# Nanobody variants against a Sutterella UPF0033 protein

The target was a UPF0033 domain-containing protein from Sutterella.

Target sequence: MSADAPGKSPEVVLDLPGLECPMPVLKAKKALSGMAPGALLEVRSTDPHSHPDLAEFCRQTGHVLLSQTTSGSGNEAVWISQIERKPE

Starting nanobody: EVQLLESGGGEVQPGGSLRLSCAASGFTLSDNQVSWYRQAPGKQREWVSVINPVGITRYAESVKGRFTISRDNAKNTLYLQMSSLRAEDTAVYYCAKPPEYGSDGLAWYWGQGTLVTVKP

A model of the two together, with the target as the first chain:
């Protein structure tokens, strides 16, 4: 039993250090295509552009962007996006 | 220029209700995922609710069944109807929008916030 969204445990976590635009979006797209509706994906990126890129991806596709946060600061910051796979 | 302006906060008794509003300008609210967050004194800001362009809504478990997010596209305004309020709902409430692709900024857009106080 895990917490609910955004405290819900992700079914898939993508840990993507060093990957830059467009790779976080491409990886998220691939992961979401294999996930059941309503399942939670967490994307961890070191590219700050992953936030606006994933937000636009969710806007275009209909996946639900629940939250975006950062952990750490400077060059060590991790840019985290929590995305719920759209219903179908 | 993107702007978000919250209103409707105030003091309320436990079990009471409030409706918060967020007037949006500089973007079309129905084309964007828009969210409510809150920050209680001494705590980190936490996600409360989201509505996406197609009308899908989601809620944090702590507010599910008590809060309802909605929007009025003609007024470009986001709402949060809060009912069955509890002391732990005391917080500054913010509406928020993710950063835009291709813009100069990478940060979320936030309103100034509106204070909700549920008296013990």
């Amino acid at each position: 039993m895990s917490a609910d969204a955004p405290g819900k445990s992700p079914e898939v976590v993508l840990d993507l250090p060093g990957l830059e635009c467009p790779m976080p979006v491409l990886k998220a797209k691939k992961a979401l295509s294999g996930m059941a509706p309503g399942a939670l994906l967490e994307v961890r990126s070191t590219d700050p552009h992953s936030h606006p890129d994933l937000a636009e991806f969710c806007r275009q596709t209909g996946h639900v962007l629940l939250s975006q946060t950062t952990s750490g600061s400077g060059n060590e910051a991790v840019w985290i996006s929590q995305i719920e796979r759209k219903p179908e | 220029e993107v702007q978000l302006l919250e209103s409707g906060g105030g003091e309320v008794q436990p079990g009471g209700s409030l409706r918060l509003s967020c007037a949006a300008s500089g973007f079309t609210l129905s084309d964007n995922q828009v969210s409510w967050y809150r920050q209680a004194p001494g705590k980190q800001r936490e996600w409360v609710s989201v509505i996406n362009p197609v009308g899908i809504t989601r809620y944090a478990e702590s507010v599910k069944g008590r809060f309802t997010i909605s929007r009025d596209n003609a007024k470009n305004t986001l709402y949060l109807q809060m009912s069955s309020l509890r002391a732990e709902d005391t917080a500054v409430y913010y509406c928020a929008k993710p950063p835009e692709y291709g813009s100069d900024g990478l940060a979320w857009y936030w309103g100034q916030g509106t204070l909700v106080t549920v008296k013990p």

Nothing was measured in a lab: every structure and outcome here was a computational prediction.

## 1. P53Y and P99T

The first design replaced two binder prolines. Pro53 in CDR2 grazed target Arg59, while Pro99 in CDR3 rested against target His51 and Pro52. Against the target, this form was predicted to perform far worse than the start, which remained the working design. It could not be placed reliably. Proline restricts the backbone, so either loop may have loosened, but the two effects could not be separated.

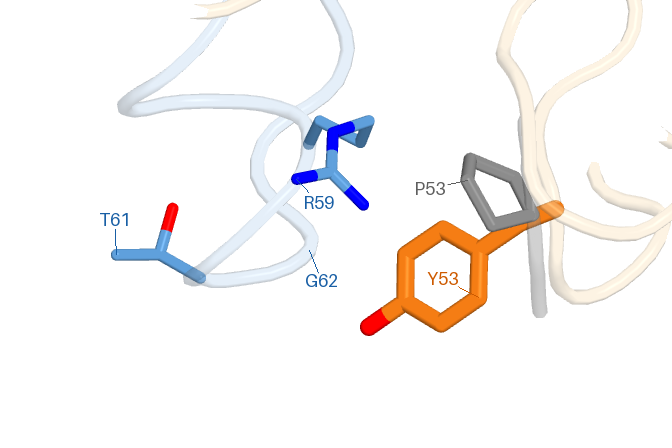
P53Y, with the old side chain in gray, the new one in orange, and target Arg59, Thr61 and Gly62 in blue. Each close-up shows one of several predicted models, with close polar atoms joined by dashes; only those that persist from model to model count as bonds in the text.

## 2. L106S and W108F

In the binder's CDR3, Leu106 lay against target Pro48, His49 and Pro52, and Trp108 touched and hydrogen-bonded to target Gln68. Together, L106S and W108F appeared to leave predicted affinity far lower, and both were dropped. No dependable complex emerged. Serine offers little nonpolar surface and phenylalanine lacks tryptophan's hydrogen-bond donor, so either loss could have mattered.

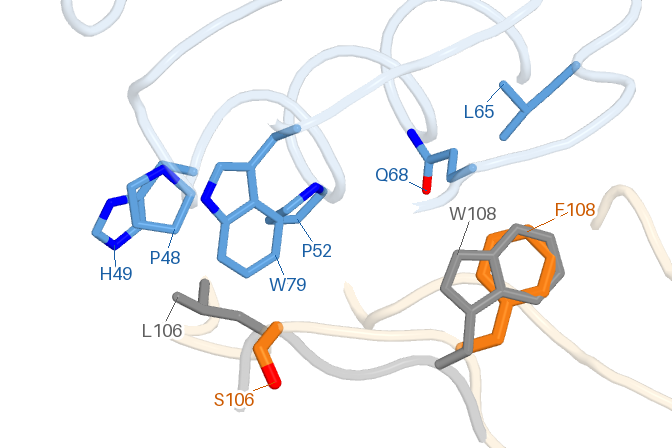
L106S and W108F laid onto the earlier pose, near target Pro48, Pro52, Gln68 and Trp79.

## 3. P53S

Binder Pro53, with its light touch on target Arg59, was changed to serine. The modelled complex bound far less tightly than the working design, so proline stayed. The variant had no clear binding position, and so slight an original contact did not explain so large a loss.

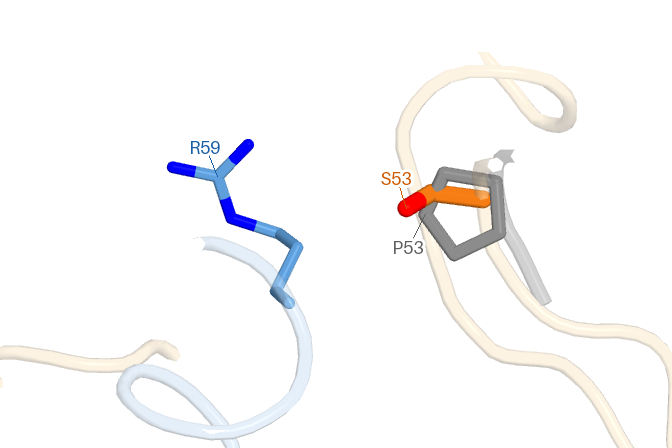
P53S superimposed on the earlier pose, beside target Arg59.

## 4. I56Y

Ile56 in the binder's CDR2 sat against target Val64 and Pro87. The I56Y form performed better in the prediction and became the working design. Tyr56 kept the contact with Pro87 but not Val64, and binder Trp108 gained one with target Leu65. Aromatic rings often sit well against proline, which may have contributed.

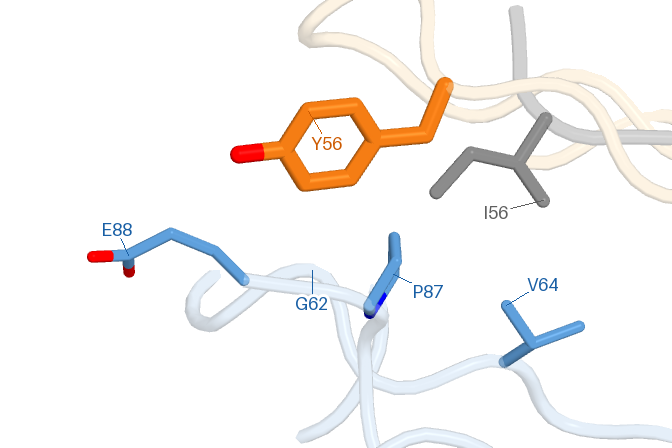
I56Y among target Gly62, Val64, Pro87 and Glu88.

## 5. Y56R

The binder's new Tyr56, resting on target Pro87, was exchanged for arginine. This seemed to leave computed affinity much lower, and tyrosine was kept. The prediction did not settle on a binding arrangement. A flexible, charged side chain was probably a poor substitute for a flat ring against nonpolar proline.

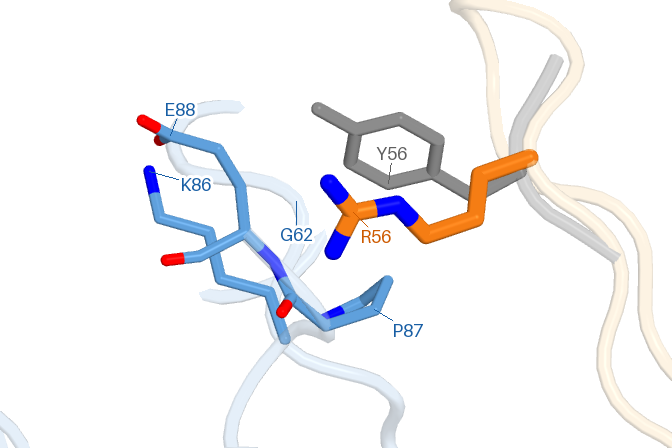
Y56R laid onto the earlier pose, near target Lys86, Pro87 and Glu88.

## 6. P53S

Serine again replaced binder Pro53, which only brushed target Arg59, this time with Tyr56 in the same CDR2 loop. The complex was predicted to bind more tightly than the working design, and P53S was carried forward.

Ser53 lay against target Arg59 and hydrogen-bonded to its backbone, something proline has no donor for. Binder Val54 gained contact with target Gly62, although binder Arg58 came near the like charge of target Lys8. Only I56Y distinguished this variant from design 3, suggesting that tyrosine helped seat the loop where serine could be useful. A mutation's effect can depend on its neighbours.

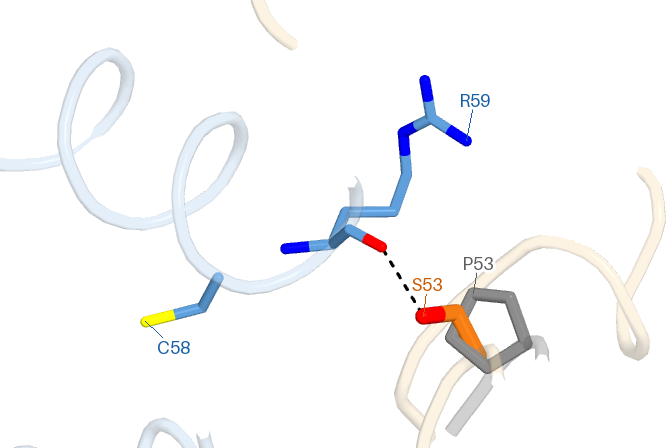
P53S beside target Cys58 and Arg59.

## 7. W108V

Valine replaced binder Trp108, which spanned target Ala3, Leu65 and Gln68 and hydrogen-bonded to the last. Against the target, this form was predicted to fare far worse than the working design and was set aside. Its placement was uncertain. Valine was probably too short to bridge those residues, and its side chain cannot form a hydrogen bond.

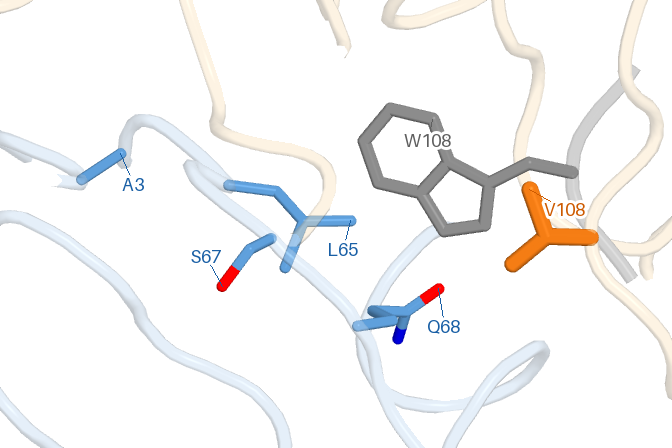
W108V with target Ala3, Leu65, Ser67 and Gln68.

## 8. P99M

Binder Pro99, now leaning on target Pro52, became methionine. The mutation appeared to leave predicted affinity far lower and was not kept. No trustworthy structure of the complex resulted. A long, flexible residue may have disturbed the shape of CDR3 or its close fit against the target helix.

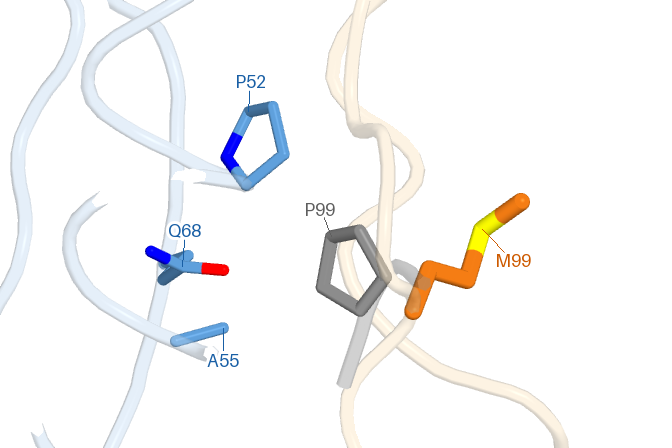
P99M near target Pro52, Ala55 and Gln68.

## 9. W108R

Arginine took the place of binder Trp108 at target Ala3, Leu65 and Gln68. The computed complex bound much less tightly, leaving the working design unchanged. New contacts could not be assigned with confidence. Arginine is long and can donate hydrogen bonds, but it probably brought charge to a partly nonpolar patch without replacing the broad ring surface.

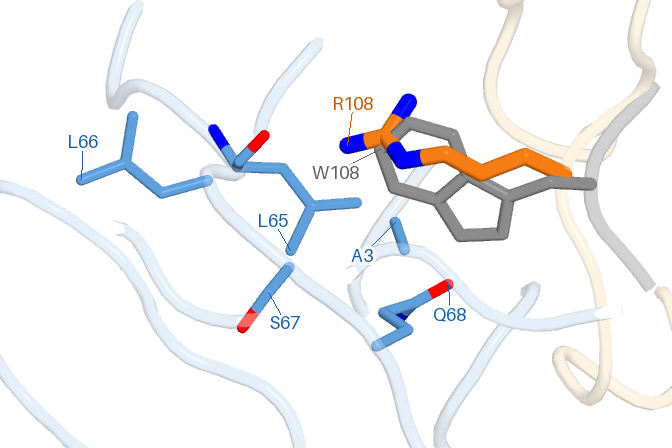
W108R overlaid on the earlier pose, with target Ala3, Leu65 and Gln68.

## 10. W108M

Binder Trp108, with the same three target partners, was next changed to methionine. The W108M form was predicted to perform far worse, so tryptophan remained. The variant found no convincing position on the target. Taken with valine and arginine, this suggested that neither nonpolar character nor a hydrogen-bond donor was enough alone; tryptophan supplies both in one large, rigid group.

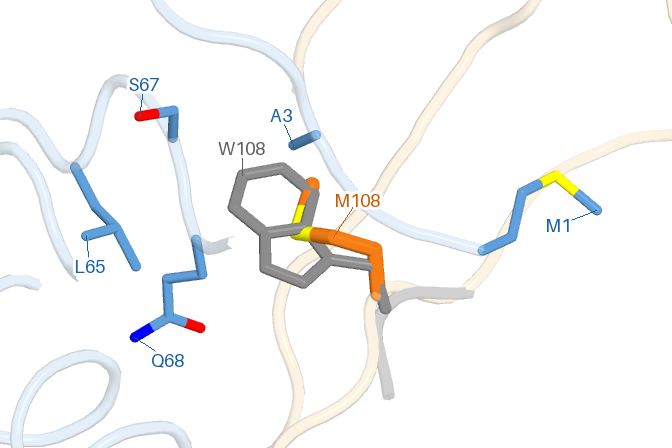
W108M laid onto the earlier pose, near target Met1, Ala3, Leu65 and Gln68.

## 11. P99A and L106D

In CDR3, binder Pro99 touched target Pro52, while binder Leu106 nestled among target Pro48, Pro52 and Trp79. P99A with L106D seemed to leave modelled affinity far lower, and neither was retained. Ala99 still reached target Pro52, but Asp106 made no lasting contact. A carboxylate would suit that nonpolar patch poorly, although the loss of proline's rigidity could also have contributed.

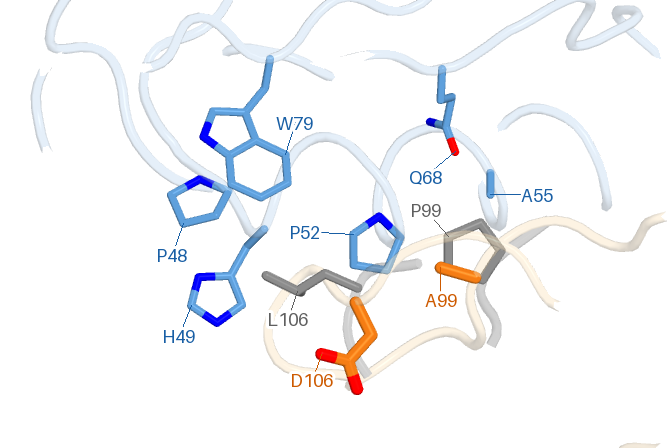
L106D and P99A with target Pro48, Pro52, Ala55 and Trp79.

## 12. N52L

Asn52 in the binder's CDR2 hydrogen-bonded to the backbone of target Gly62. With leucine there, the complex was expected to bind far less tightly, and the working design stood. The binding geometry was unresolved. Leucine is close to asparagine in size but lacks its amide, so the missing hydrogen bond was a plausible cause.

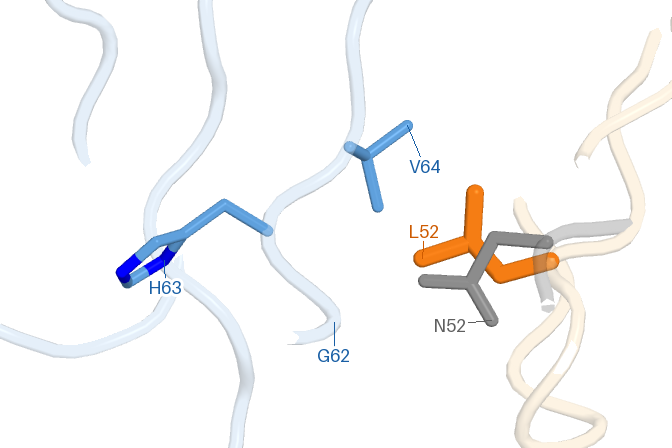
N52L superimposed on the earlier pose, by target Gly62, His63 and Val64.

## 13. L29I and Y101V

Binder Leu29 in CDR1 had no consistent contact with the target, whereas Tyr101 in CDR3 lay against target Asp53 and Glu56. The form carrying L29I and Y101V was predicted to perform better and became the working design.

Ile29 likewise made no regular contact, and Val101 touched target Pro52 and Glu56. Binder Arg58 lost its packing against target Glu84, though the two formed a salt bridge. Compact valine may have fitted the helix better, but Ile29 could have acted indirectly, so the gain belonged to the pair.

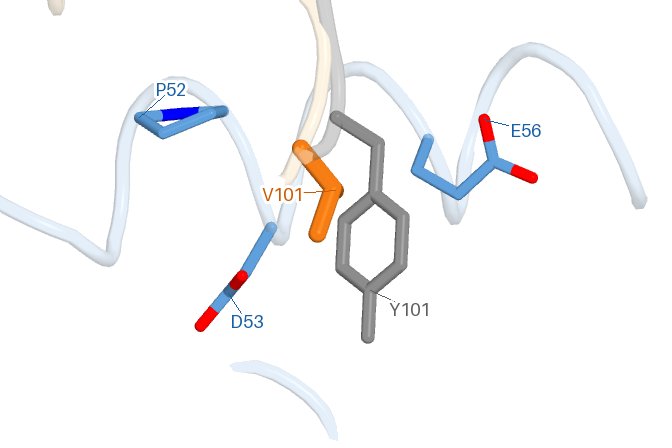
Y101V beside target Pro52, Asp53 and Glu56.

## 14. E100D

Glu100 in the binder's CDR3, which just skimmed target Pro52, was shortened to aspartate. This appeared to leave predicted affinity about where it was, and the working design kept glutamate. Asp100 made the same marginal contact. With the charge preserved and hardly any target within reach, there was probably little to gain or lose.

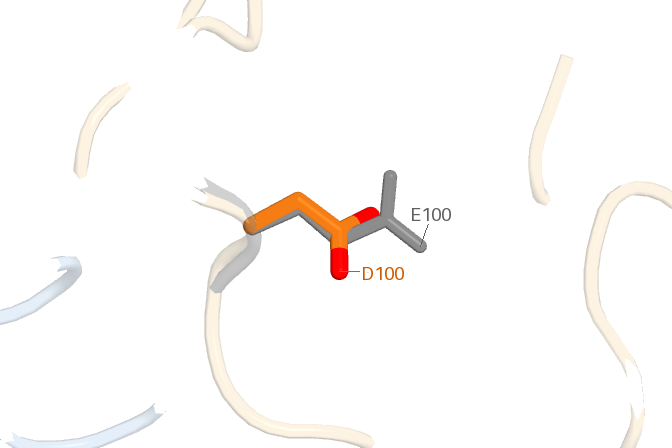
E100D, with no target residue close enough to be drawn.

## 15. N52H and V101Y

Histidine replaced binder Asn52, the hydrogen-bond partner of target Gly62, while binder Val101, against target Pro52 and Glu56, reverted to tyrosine. The modelled complex bound far less tightly, and both mutations were discarded. No reliable arrangement was found. Earlier working designs had accommodated Tyr101, making His52 the likelier problem, but it was not tested alone.

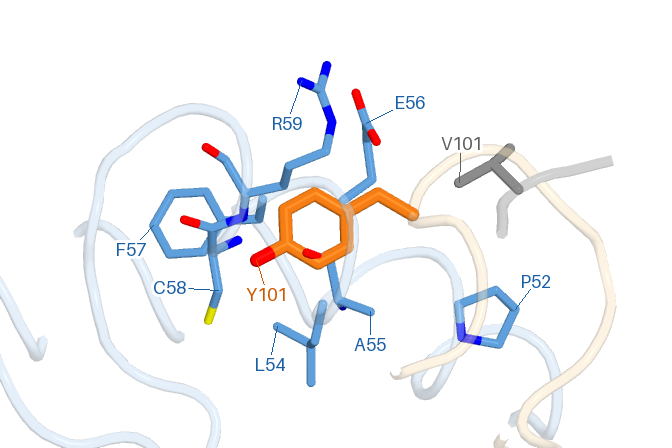
V101Y laid onto the earlier pose, near target Pro52, Ala55, Glu56 and Arg59.

## 16. V101K

Lysine replaced binder Val101 beside target Pro52 and Glu56. Against the target, this form performed far worse in the prediction, so valine stayed. Its contacts could not be established. Although the nearby glutamate might seem to invite a positive charge, the site apparently favored close packing by an uncharged side chain over a possible salt bridge.

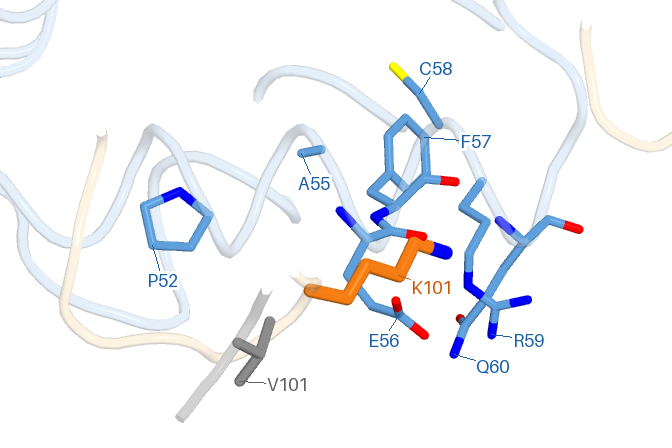
V101K overlaid on the earlier pose, with target Pro52, Glu56, Arg59 and Gln60.

## 17. Q33K

Gln33 in the binder's CDR1 lay against target Leu65 and hydrogen-bonded to its backbone. Q33K seemed to leave computed affinity far lower and was dropped. The variant could not be positioned with any certainty. Lysine may have missed the amide's bonding geometry while placing a charge next to a nonpolar side chain.

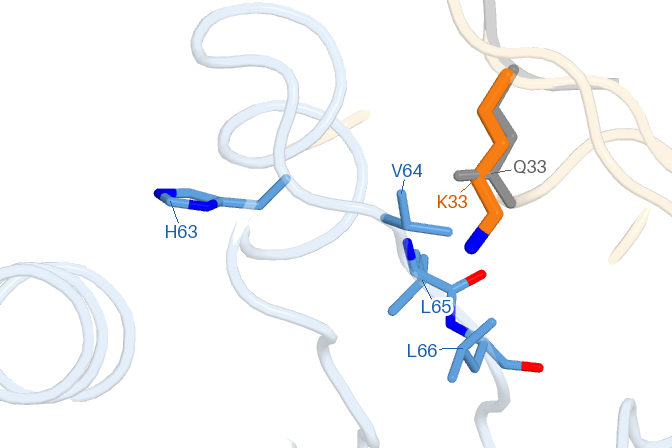
Q33K laid onto the earlier pose, by target His63, Val64, Leu65 and Leu66.

## 18. V101I

Binder Val101, on target Pro52 and Glu56, grew by one carbon to isoleucine. The complex was predicted to bind about as tightly as the working design, which kept valine. Ile101 held both contacts and also reached target Asp53. The site apparently had room for a slightly larger branched residue, but the added contact brought no clear benefit.

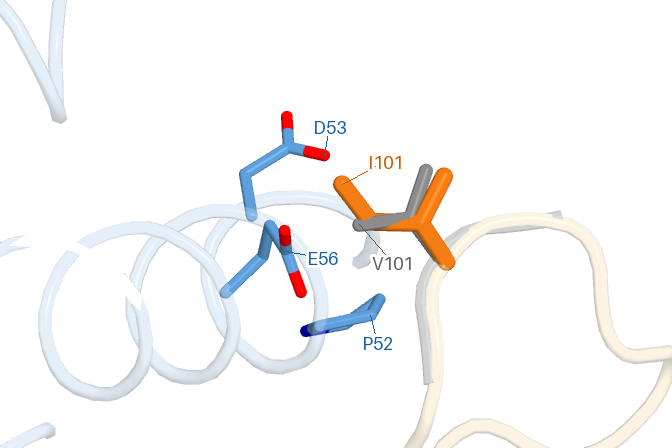
V101I with target Pro52, Asp53 and Glu56.

## 19. Y56L

Leucine replaced binder Tyr56 against target Pro87. The Y56L form was predicted to perform far worse than the working design, and tyrosine was retained. No well-defined complex emerged. This fitted a preference for an aromatic ring, although the contacts did not explain why leucine fared so badly when the starting nanobody had accommodated isoleucine.

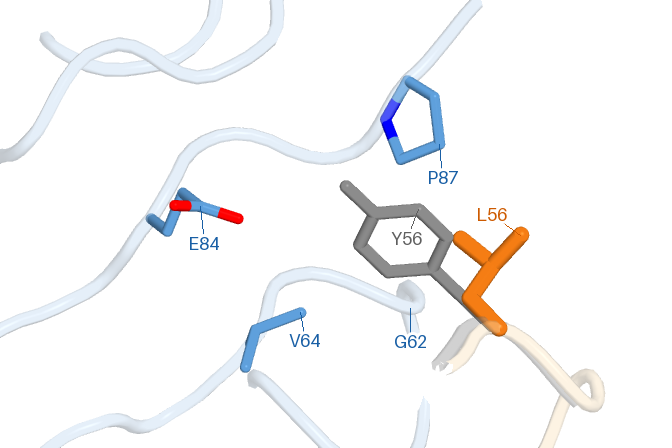
Y56L superimposed on the earlier pose, near target Gly62, Val64, Glu84 and Pro87.

## The final design and what the target wants

The best overall was design 13, carrying L29I, P53S, I56Y and Y101V. It was predicted to bind far better than the start, with moderate confidence in the modelled interface.

Final nanobody: EVQLLESGGGEVQPGGSLRLSCAASGFTISDNQVSWYRQAPGKQREWVSVINSVGYTRYAESVKGRFTISRDNAKNTLYLQMSSLRAEDTAVYYCAKPPEVGSDGLAWYWGQGTLVTVKP

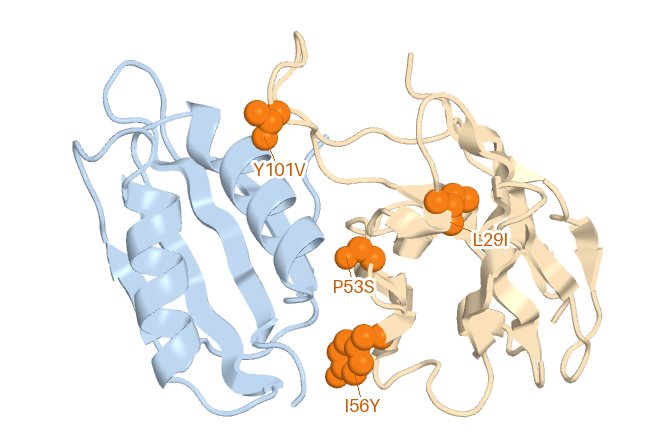
The final complex, with the target in pale blue, the binder in pale orange, and side chains that differ from the start as orange spheres.

In the binder's CDR3, the predictions favored tryptophan at 108, covering target Ala3 and Leu65 and hydrogen-bonding to target Gln68. Around target Pro52, they favored nonpolar binder residues: proline at 99, valine or isoleucine at 101, and probably leucine at 106, though that position was changed only in pairs. Position 100 accepted either acidic residue.

In CDR1 and CDR2, they favored neutral polar side chains that bonded to the target's backbone: Gln33 to target Leu65, Asn52 to target Gly62, and Ser53 to target Arg59. Tyrosine was preferred at binder position 56, against target Pro87, and Ser53 helped only in its presence. Binder Arg58 and framework residues Tyr37, Arg45, Trp47 and Trp110 also met the target, but were never varied.

The predictions argued against replacing the binder's rings at 56, 99 or 108, removing the amides at 33 or 52, and putting charge where an uncharged side chain lay against the target, even with an opposite charge nearby.